Client: My target is a putative transcriptional regulator from the Terrabacteria group: MSKHVENTGAGSITAPTCAMGYAFKAIEGKWKLPVMYVLSERGAARYNEIKRELGITNMMLTNTLRDLEEYGLVNRTQYNEVPPRVEYSLTPNGYAIIPALKEFEKWGQLLLDTKK

My starting binder is this nanobody: EVQLVESGGRLVRTGGSLRLSCAASGFTGSFTKVGWFRQAPGKEREVVAAISNLSGLTTHASFVKGRFTISRDNAKNTVYLQMNSLKPEDTAVYYCAALVDWFGVDIEDYDYWGQGTQVTVSS

Modelled complex:
């Protein structure tokens, strides 16, 4: 019984037969990369710190953080202090995309430089 | 609240030079790209140059090749446009704009805009 659920997994691409597509889904949208960049620069940040730095709405930030957690790119950590503190930070997988983005930008620049 | 303020526009003679400044306030560097745009009377707004916050890579429109240079001063959170060998055709209102979306490409994708600074090049 083999499963051809590769195109139906948790959302669509499931048996990791399409790493490229999964990677693009993980970072797509307006706010995922900006949020990850803020966290990479700060190490960790509270919700309102991220919101203030990006000018993002509550709805968009909440959805973006949830998506990033689901992809394993962001951790949410609650410290049971008085009062409670919640921080967001990048996982190792979250940090790993920064070098990849720089290489991708270099490639894009090559295309621009040769465009006629 | 994020604000972009252009300065430095004025009247200059053909062949002259001018440096425009775009100072950003109300944010700490979340933009992925800052660009200079211009709009001459009766024409559509067009891109002049852009600089990436991630890598510092720059692009320049072909019509300004060799004459204009975009640059950034990280310490002052300011982006500049050095304009050399100015021509009457460069007369326009110059705007700076900032892009948050890392996948943004076109002028319609830019999120924040300054009010513009007038550059006039006389013959």
């Amino acid at each position: 019984m083999s499963k051809h659920v590769e195109n139906t997994g948790a959302g669509s691409i499931t048996a990791p037969t399409c790493a490229m597509g999964y990677a693009f889904k993980a970072i797509e949208g307006k706010w995922k990369l900006p949020v990850m960049y803020v966290l990479s620069e700060r190490g960790a940040a509270r919700y309102n710190e991220i919101k203030r730095e990006l000018g993002i709405t509550n709805m968009m930030l909440t959805n973006t953080l949830r998506d990033l957690e689901e992809y394993g790119l962001v951790n949410r950590t609650q410290y049971n202090e008085v009062p409670p503190r919640v921080e967001y930070s990048l996982t190792p997988n979250g940090y790993a995309i920064i070098p990849a983005l720089k290489e991708f930008e270099k490639w894009g620049q090559l295309l621009l430089d040769t465009k006629k | 609240e994020v604000q972009l303020v252009e300065s430095g526009g004025r009247l200059v003679r053909t062949g002259g030079s001018l440096r425009l400044s775009c100072a950003a306030s109300g944010f700490t560097g979340s933009f992925t790209k800052v660009g200079w745009f211009r709009q001459a009377p009766g024409k559509e707004r067009e891109v002049v140059a852009a600089i990436s916050n991630l890598s510092g890579l720059t692009t320049h429109a072909s019509f300004v090749k060799g004459r204009f240079t975009i640059s950034r001063d990280n310490a002052k959170n300011t982006v500049y446009l050095q304009m050399n060998s100015l021509k009457p055709e460069d007369t326009a209102v110059y705007y700076c704009a900032a892009l948050v979306d890392w996948f943004g490409v076109d002028i319609e994708d830019y999120d924040y805009w300054g009010q513009g600074t007038q550059v006039t090049v006389s013959s």

Where do they meet?

Consultant: On a largely helical surface. Numbering each chain sequentially, without an antibody scheme, Trp102 in the binder's CDR3 lies against target Leu33, Pro34, Tyr37 and Leu101. CDR2 hydrogen-bonds to target Glu105, and CDR1 to the backbone of target Glu53. All structures and binding effects here are computed predictions, so experiments might show something different.

Client: Binder Ser30 makes that CDR1 bond and touches target Leu54. Would S30Y disrupt binding?

Consultant: No, predicted binding looks undisturbed. Tyr30 gives up those contacts and rests against target Tyr37, so aromatic packing may offset the lost bond. The start remains the best design so far.

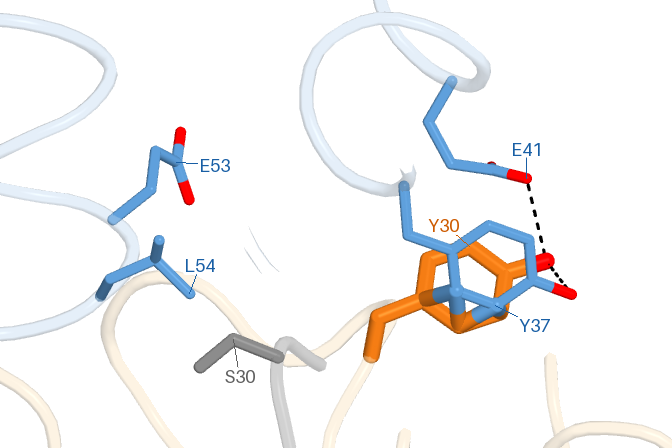
S30Y, with the old side chain gray, the new one orange, and target Tyr37, Glu41, Glu53 and Leu54 blue. Only one of the repeated predictions is pictured each time, with dashes for its possible hydrogen bonds; the text follows the consensus of the predictions, so the two can differ.

Client: In CDR2, Ser55 hydrogen-bonds to target Glu105. Is S55Y favourable or unfavourable?

Consultant: Neither; it looks neutral in the model and is not kept. Tyr55 lies against target Lys102 and Glu105 without the bond, probably another even trade of polar contact for packing.

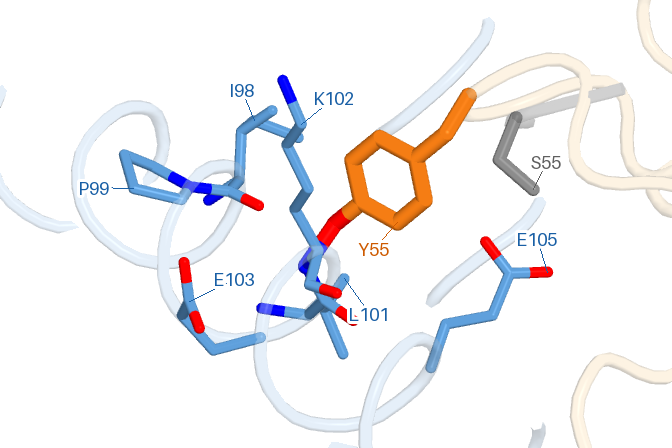
S55Y near target Leu101, Lys102 and Glu105.

Client: Leu99 in CDR3 has no consistent contact with the target. Does L99E make this a weaker binder?

Consultant: Yes, it is predicted to be weaker. The variant cannot be placed reliably on the target, so contacts offer no explanation. A charge at this hydrophobic position might unsettle the base of the loop.

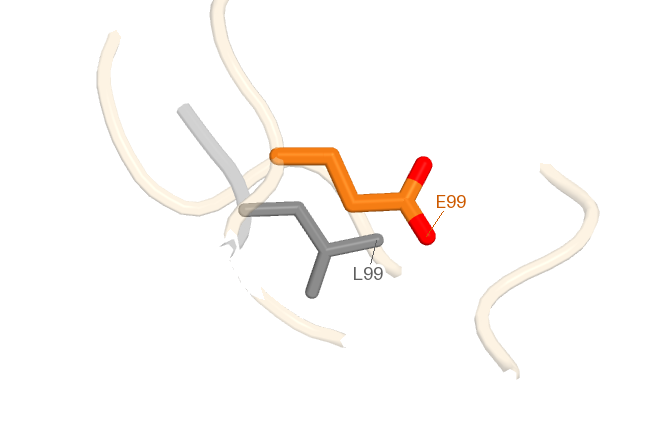
L99E, with no target residue close enough to draw.

Client: Gly29 in CDR1 also lacks a stable target contact. Would G29S disrupt binding?

Consultant: No, it enhances predicted binding, and this becomes the best design so far. Ser29 touches target Arg42 and hydrogen-bonds to target Glu53 through both backbone and side chain. In CDR2, Ser55 gains contact with target Lys102, while Leu57 leaves target Glu105. The hydroxyl likely helps anchor CDR1, and replacing glycine may also steady the loop.

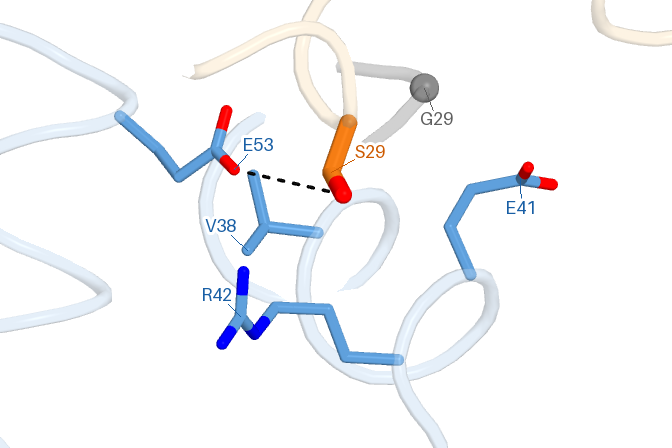
G29S, with the old binder laid onto the new pose, near target Val38, Glu41, Arg42 and Glu53.

Client: With binder Ser29 now engaging target Arg42 and Glu53, is S29T favourable or unfavourable?

Consultant: Unfavourable, by prediction. Thr29 keeps those contacts and adds target Glu41, while binder Phe103 picks up target Lys30. The contacts don't explain the decline; perhaps the branched side chain strains the loop. Serine stays.

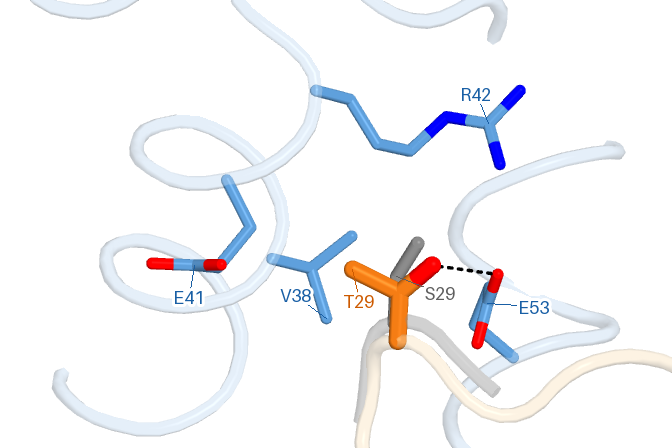
S29T beside target Val38, Glu41, Arg42 and Glu53.

Client: Binder Ser30 now touches target Glu53, with hydrogen bonds involving each residue's backbone. Does S30N weaken the binder?

Consultant: Yes, modelled binding is weaker. Asn30 retains only the bond to that glutamate's backbone. Neighbouring Ser29 loses its own backbone bond to target Glu53 and its contact with target Arg42, suggesting that the amide shifts the loop.

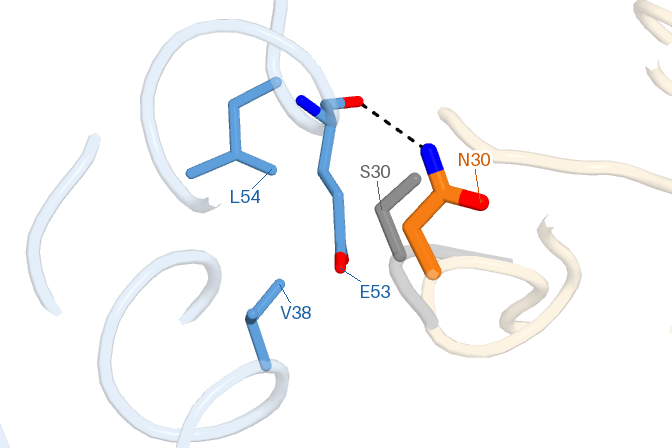
S30N near target Val38, Glu53 and Leu54.

Client: Phe27 in CDR1 rests against target Arg52 and Glu53. Would F27K disrupt binding?

Consultant: Yes, predicted binding suffers. Lys27 still touches target Glu53 and bonds to the backbone of target Arg52, but stops packing against that arginine. The bond seems a poor substitute for the ring.

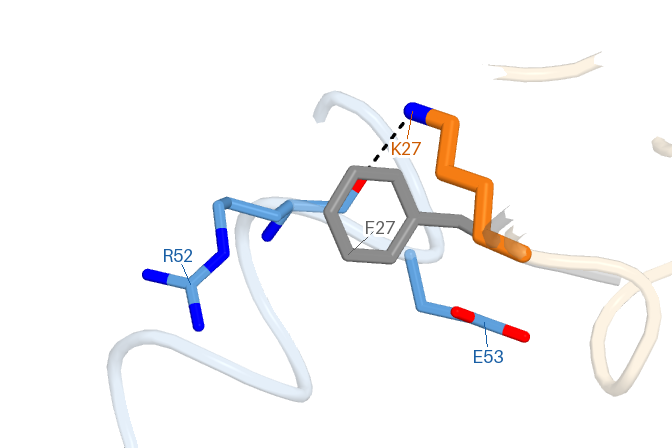
F27K beside target Arg52 and Glu53.

Client: Asn53 in CDR2 hydrogen-bonds through its backbone to target Tyr37. Is N53W favourable or unfavourable?

Consultant: Strongly unfavourable in the prediction. No dependable bound arrangement emerges, so I can only infer that the bulky indole doesn't fit this part of the loop.

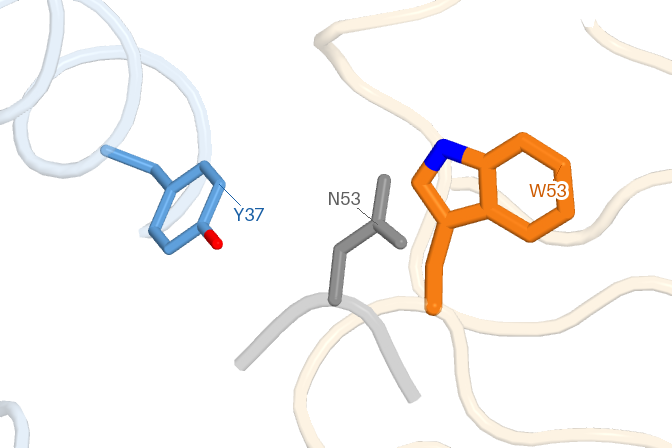
N53W near target Tyr37.

Client: Thr59 in CDR2 just grazes target Gln109. Does T59S make the binder weaker?

Consultant: No, computed binding is essentially unchanged. Ser59 grazes the same residue, while binder Leu57 moves from target Gln109 to Glu105 and Lys106. The methyl group seems to matter little at this edge, and the substitution is not carried forward.

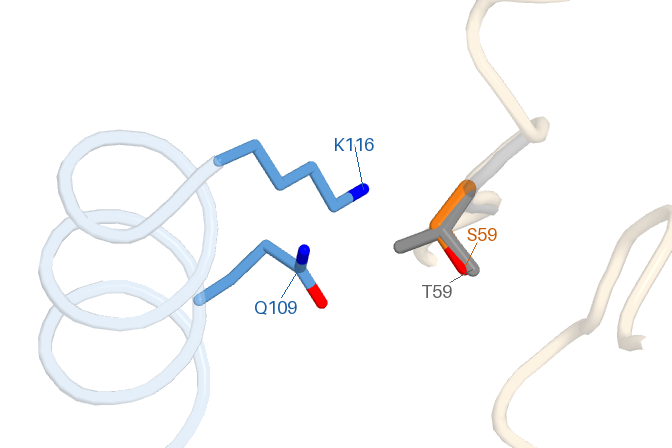
T59S with target Gln109 and Lys116.

Client: Would F27N disrupt binding, given that binder Phe27 lies on target Arg52 and Glu53?

Consultant: Yes, it is expected to impair binding. Asn27 reaches only target Glu53. A short polar side chain probably cannot cover the surface that the ring does.

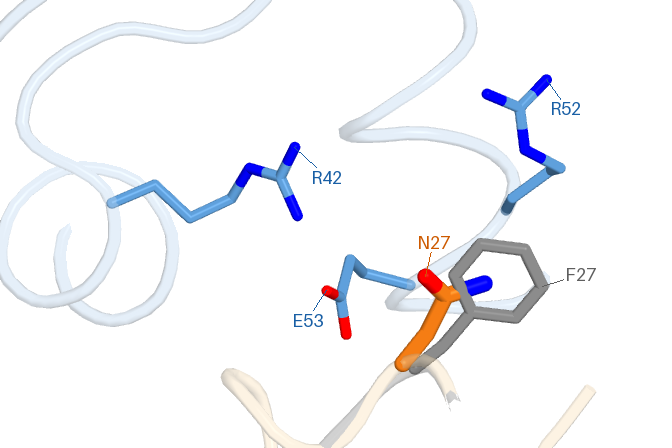
F27N near target Arg42, Arg52 and Glu53.

Client: Is F27R, replacing that same ring against target Arg52 and Glu53, favourable or unfavourable?

Consultant: Unfavourable, as modelled. Like lysine, Arg27 touches target Glu53 and bonds to the backbone of target Arg52 without packing against it. Any attraction to the glutamate may be offset by the positive charge next door.

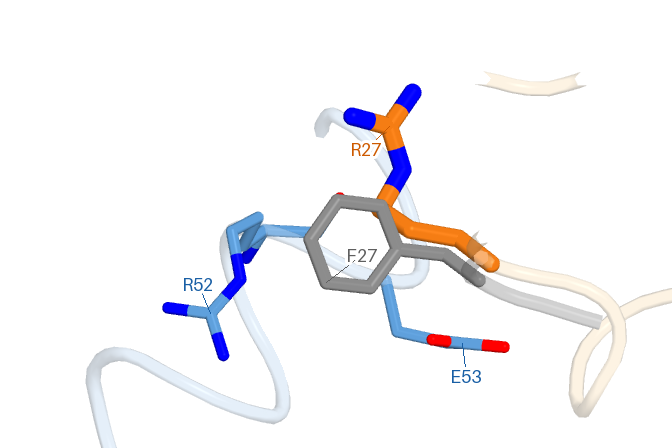
F27R beside target Arg52 and Glu53.

Client: Does F27M, at the same contact with target Arg52 and Glu53, give a weaker binder?

Consultant: Yes, weaker by prediction. Met27 touches both residues, although binder Ser29 loses target Arg42. Hydrophobicity alone appears insufficient, which points to the flat shape of the ring. Phenylalanine stays.

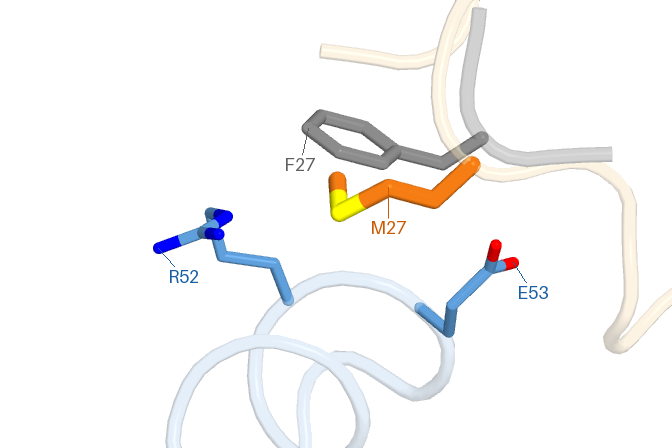
F27M beside target Arg52 and Glu53.

Client: Binder Asn53 has its backbone bond to target Tyr37. Would N53S disrupt binding?

Consultant: Yes, computed binding declines. Ser53 keeps the bond, but binder Ser55 loses target Lys102, and binder Leu57 slides from target Gln109 to Glu105 and Lys106. That slide also occurs in the neutral T59S variant, so it is unlikely to be the whole cause. The asparagine side chain may help shape CDR2.

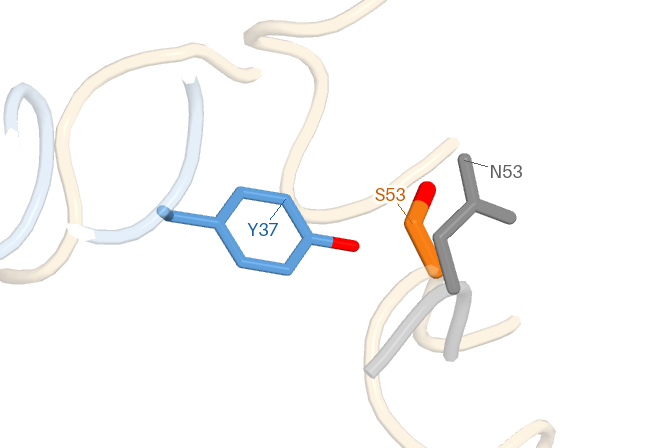
N53S near target Tyr37.

Client: Thr32 in CDR1 only brushes target Tyr37. Is T32L favourable or unfavourable?

Consultant: Favourable, with a large predicted gain, making G29S+T32L the best design so far. Leu32 still only brushes that tyrosine, but Lys76 in the binder's framework gains a salt bridge to target Glu41. Direct contact doesn't explain so large an effect. Leucine may pack better within the nanobody and adjust how it meets the target.

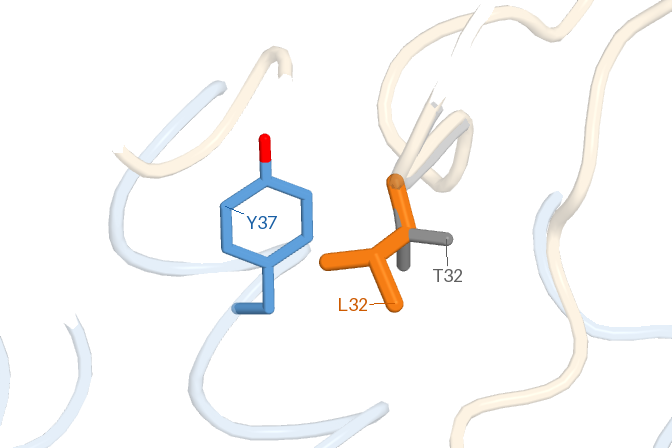
T32L near target Tyr37.

Client: In that design, Leu57 of CDR2 leans on target Gln109. Does L57F weaken the binder?

Consultant: Yes, it is predicted to be much weaker. Phe57 lies on target Glu105 and Lys106 instead, and binder Ser55 adds a backbone bond to that glutamate. However, binder Ser29 loses packing against target Arg42 and Glu53, and binder Leu54 loses target Tyr37. Accommodating the ring may tilt the binder at the expense of distant contacts.

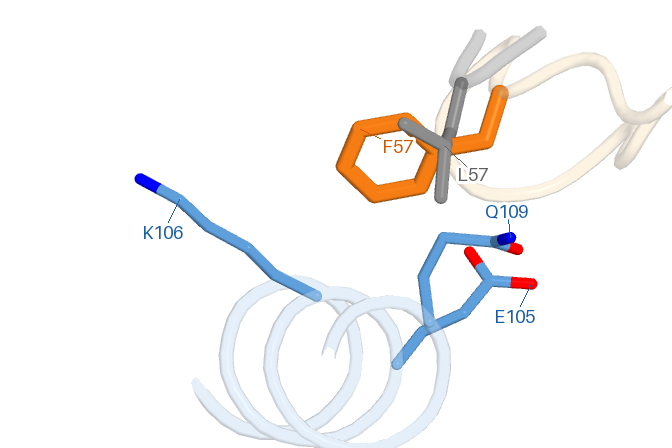
L57F among target Glu105, Lys106 and Gln109.

Client: Binder Asn53 still bonds to target Tyr37. Would N53S disrupt binding with T32L present?

Consultant: Yes, modelled binding falls here too. The backbone bond survives, but the salt bridge from binder Lys76 to target Glu41 disappears. A decline in both backgrounds supports the idea that asparagine helps position the binder.

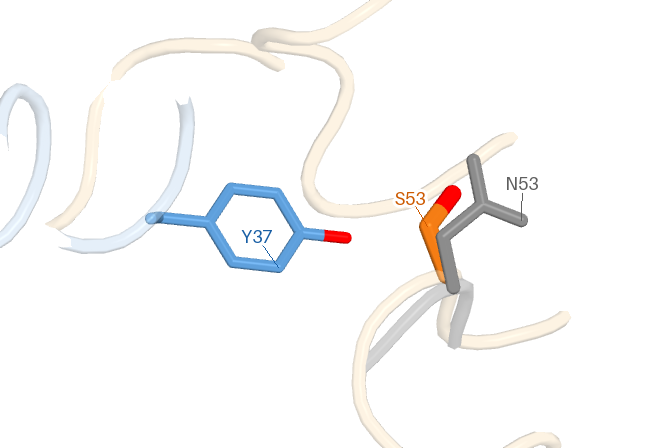
N53S shown with target Tyr37.

Client: Binder Leu54, in CDR2, sits among target Tyr37, Leu101, Lys102 and Glu105. Is L54Y favourable or unfavourable?

Consultant: Very unfavourable, according to the prediction. The variant's placement is too uncertain to assign contacts. Leucine probably fills a snug hollow between helices that cannot take a longer, rigid ring with a polar tip.

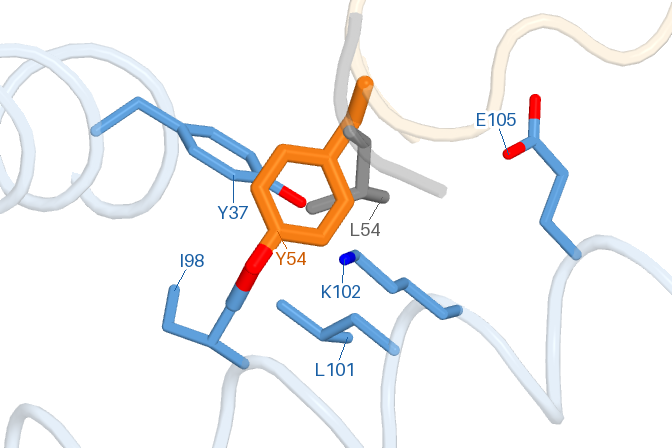
L54Y among target Tyr37, Ile98, Leu101, Lys102 and Glu105.

Client: Binder Phe27 still lies against target Arg52 and Glu53. Does F27Y make this a weaker binder?

Consultant: No, predicted binding is about the same. Tyr27 preserves both contacts and adds a hydrogen bond to target Arg52, with no evident benefit, so phenylalanine is retained. Set beside the lysine, asparagine, arginine and methionine variants, this suggests that the aromatic ring is what counts.

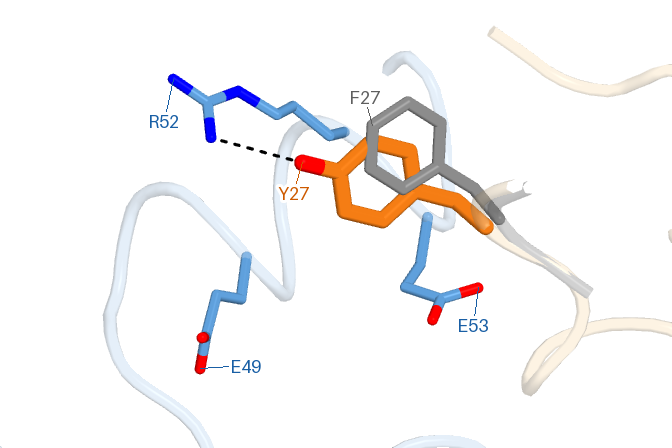
F27Y near target Glu49, Arg52 and Glu53.

Client: Which design is best overall?

Consultant: G29S+T32L, which is predicted to bind far better than the start and has a confidently modelled interface. Its sequence is: EVQLVESGGRLVRTGGSLRLSCAASGFTSSFLKVGWFRQAPGKEREVVAAISNLSGLTTHASFVKGRFTISRDNAKNTVYLQMNSLKPEDTAVYYCAALVDWFGVDIEDYDYWGQGTQVTVSS

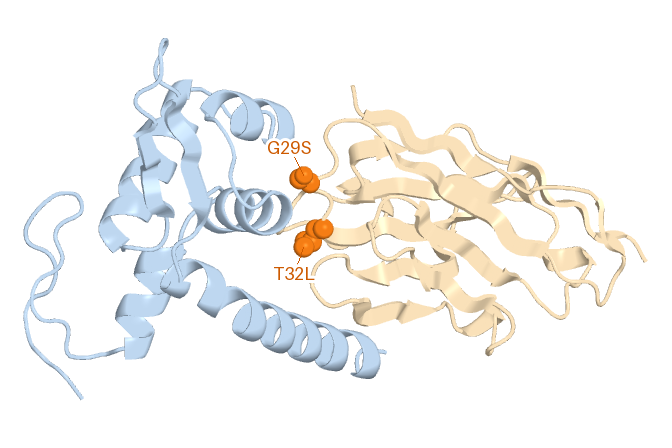
The whole final complex, with the target pale blue, the binder pale orange and the G29S+T32L side chains as orange spheres.

Client: What does this target want from a binder?

Consultant: The predictions favour a hydrophobic centre flanked by small hydrogen-bonding residues. Binder Trp102 and Leu54 share target Tyr37 and Leu101, and binder Phe103 touches target Lys30, though no variant tests either CDR3 aromatic. On one flank, binder Ser29 and Ser30 bond to target Glu53, and binder Lys76 pairs with target Glu41. On the other, binder Ser52 and Ser55 bond to target Glu105.

In CDR1, they favour an aromatic ring at 27 against target Arg52, serine at 29 over glycine or threonine, and leucine at 32, which probably acts indirectly. In CDR2, they favour asparagine at 53 and leucines at 54 and 57. Tyrosine at binder position 30 or 55 is tolerated in the starting design, and serine at 59 alongside G29S, but none brings a predicted gain.

They argue most strongly against bulky aromatics at binder positions 53, 54 and 57, and also against non-aromatic residues at 27, asparagine at 30 and glutamate at 99. An added contact does not by itself improve predicted binding, so judge each substitution by what happens across the whole interface.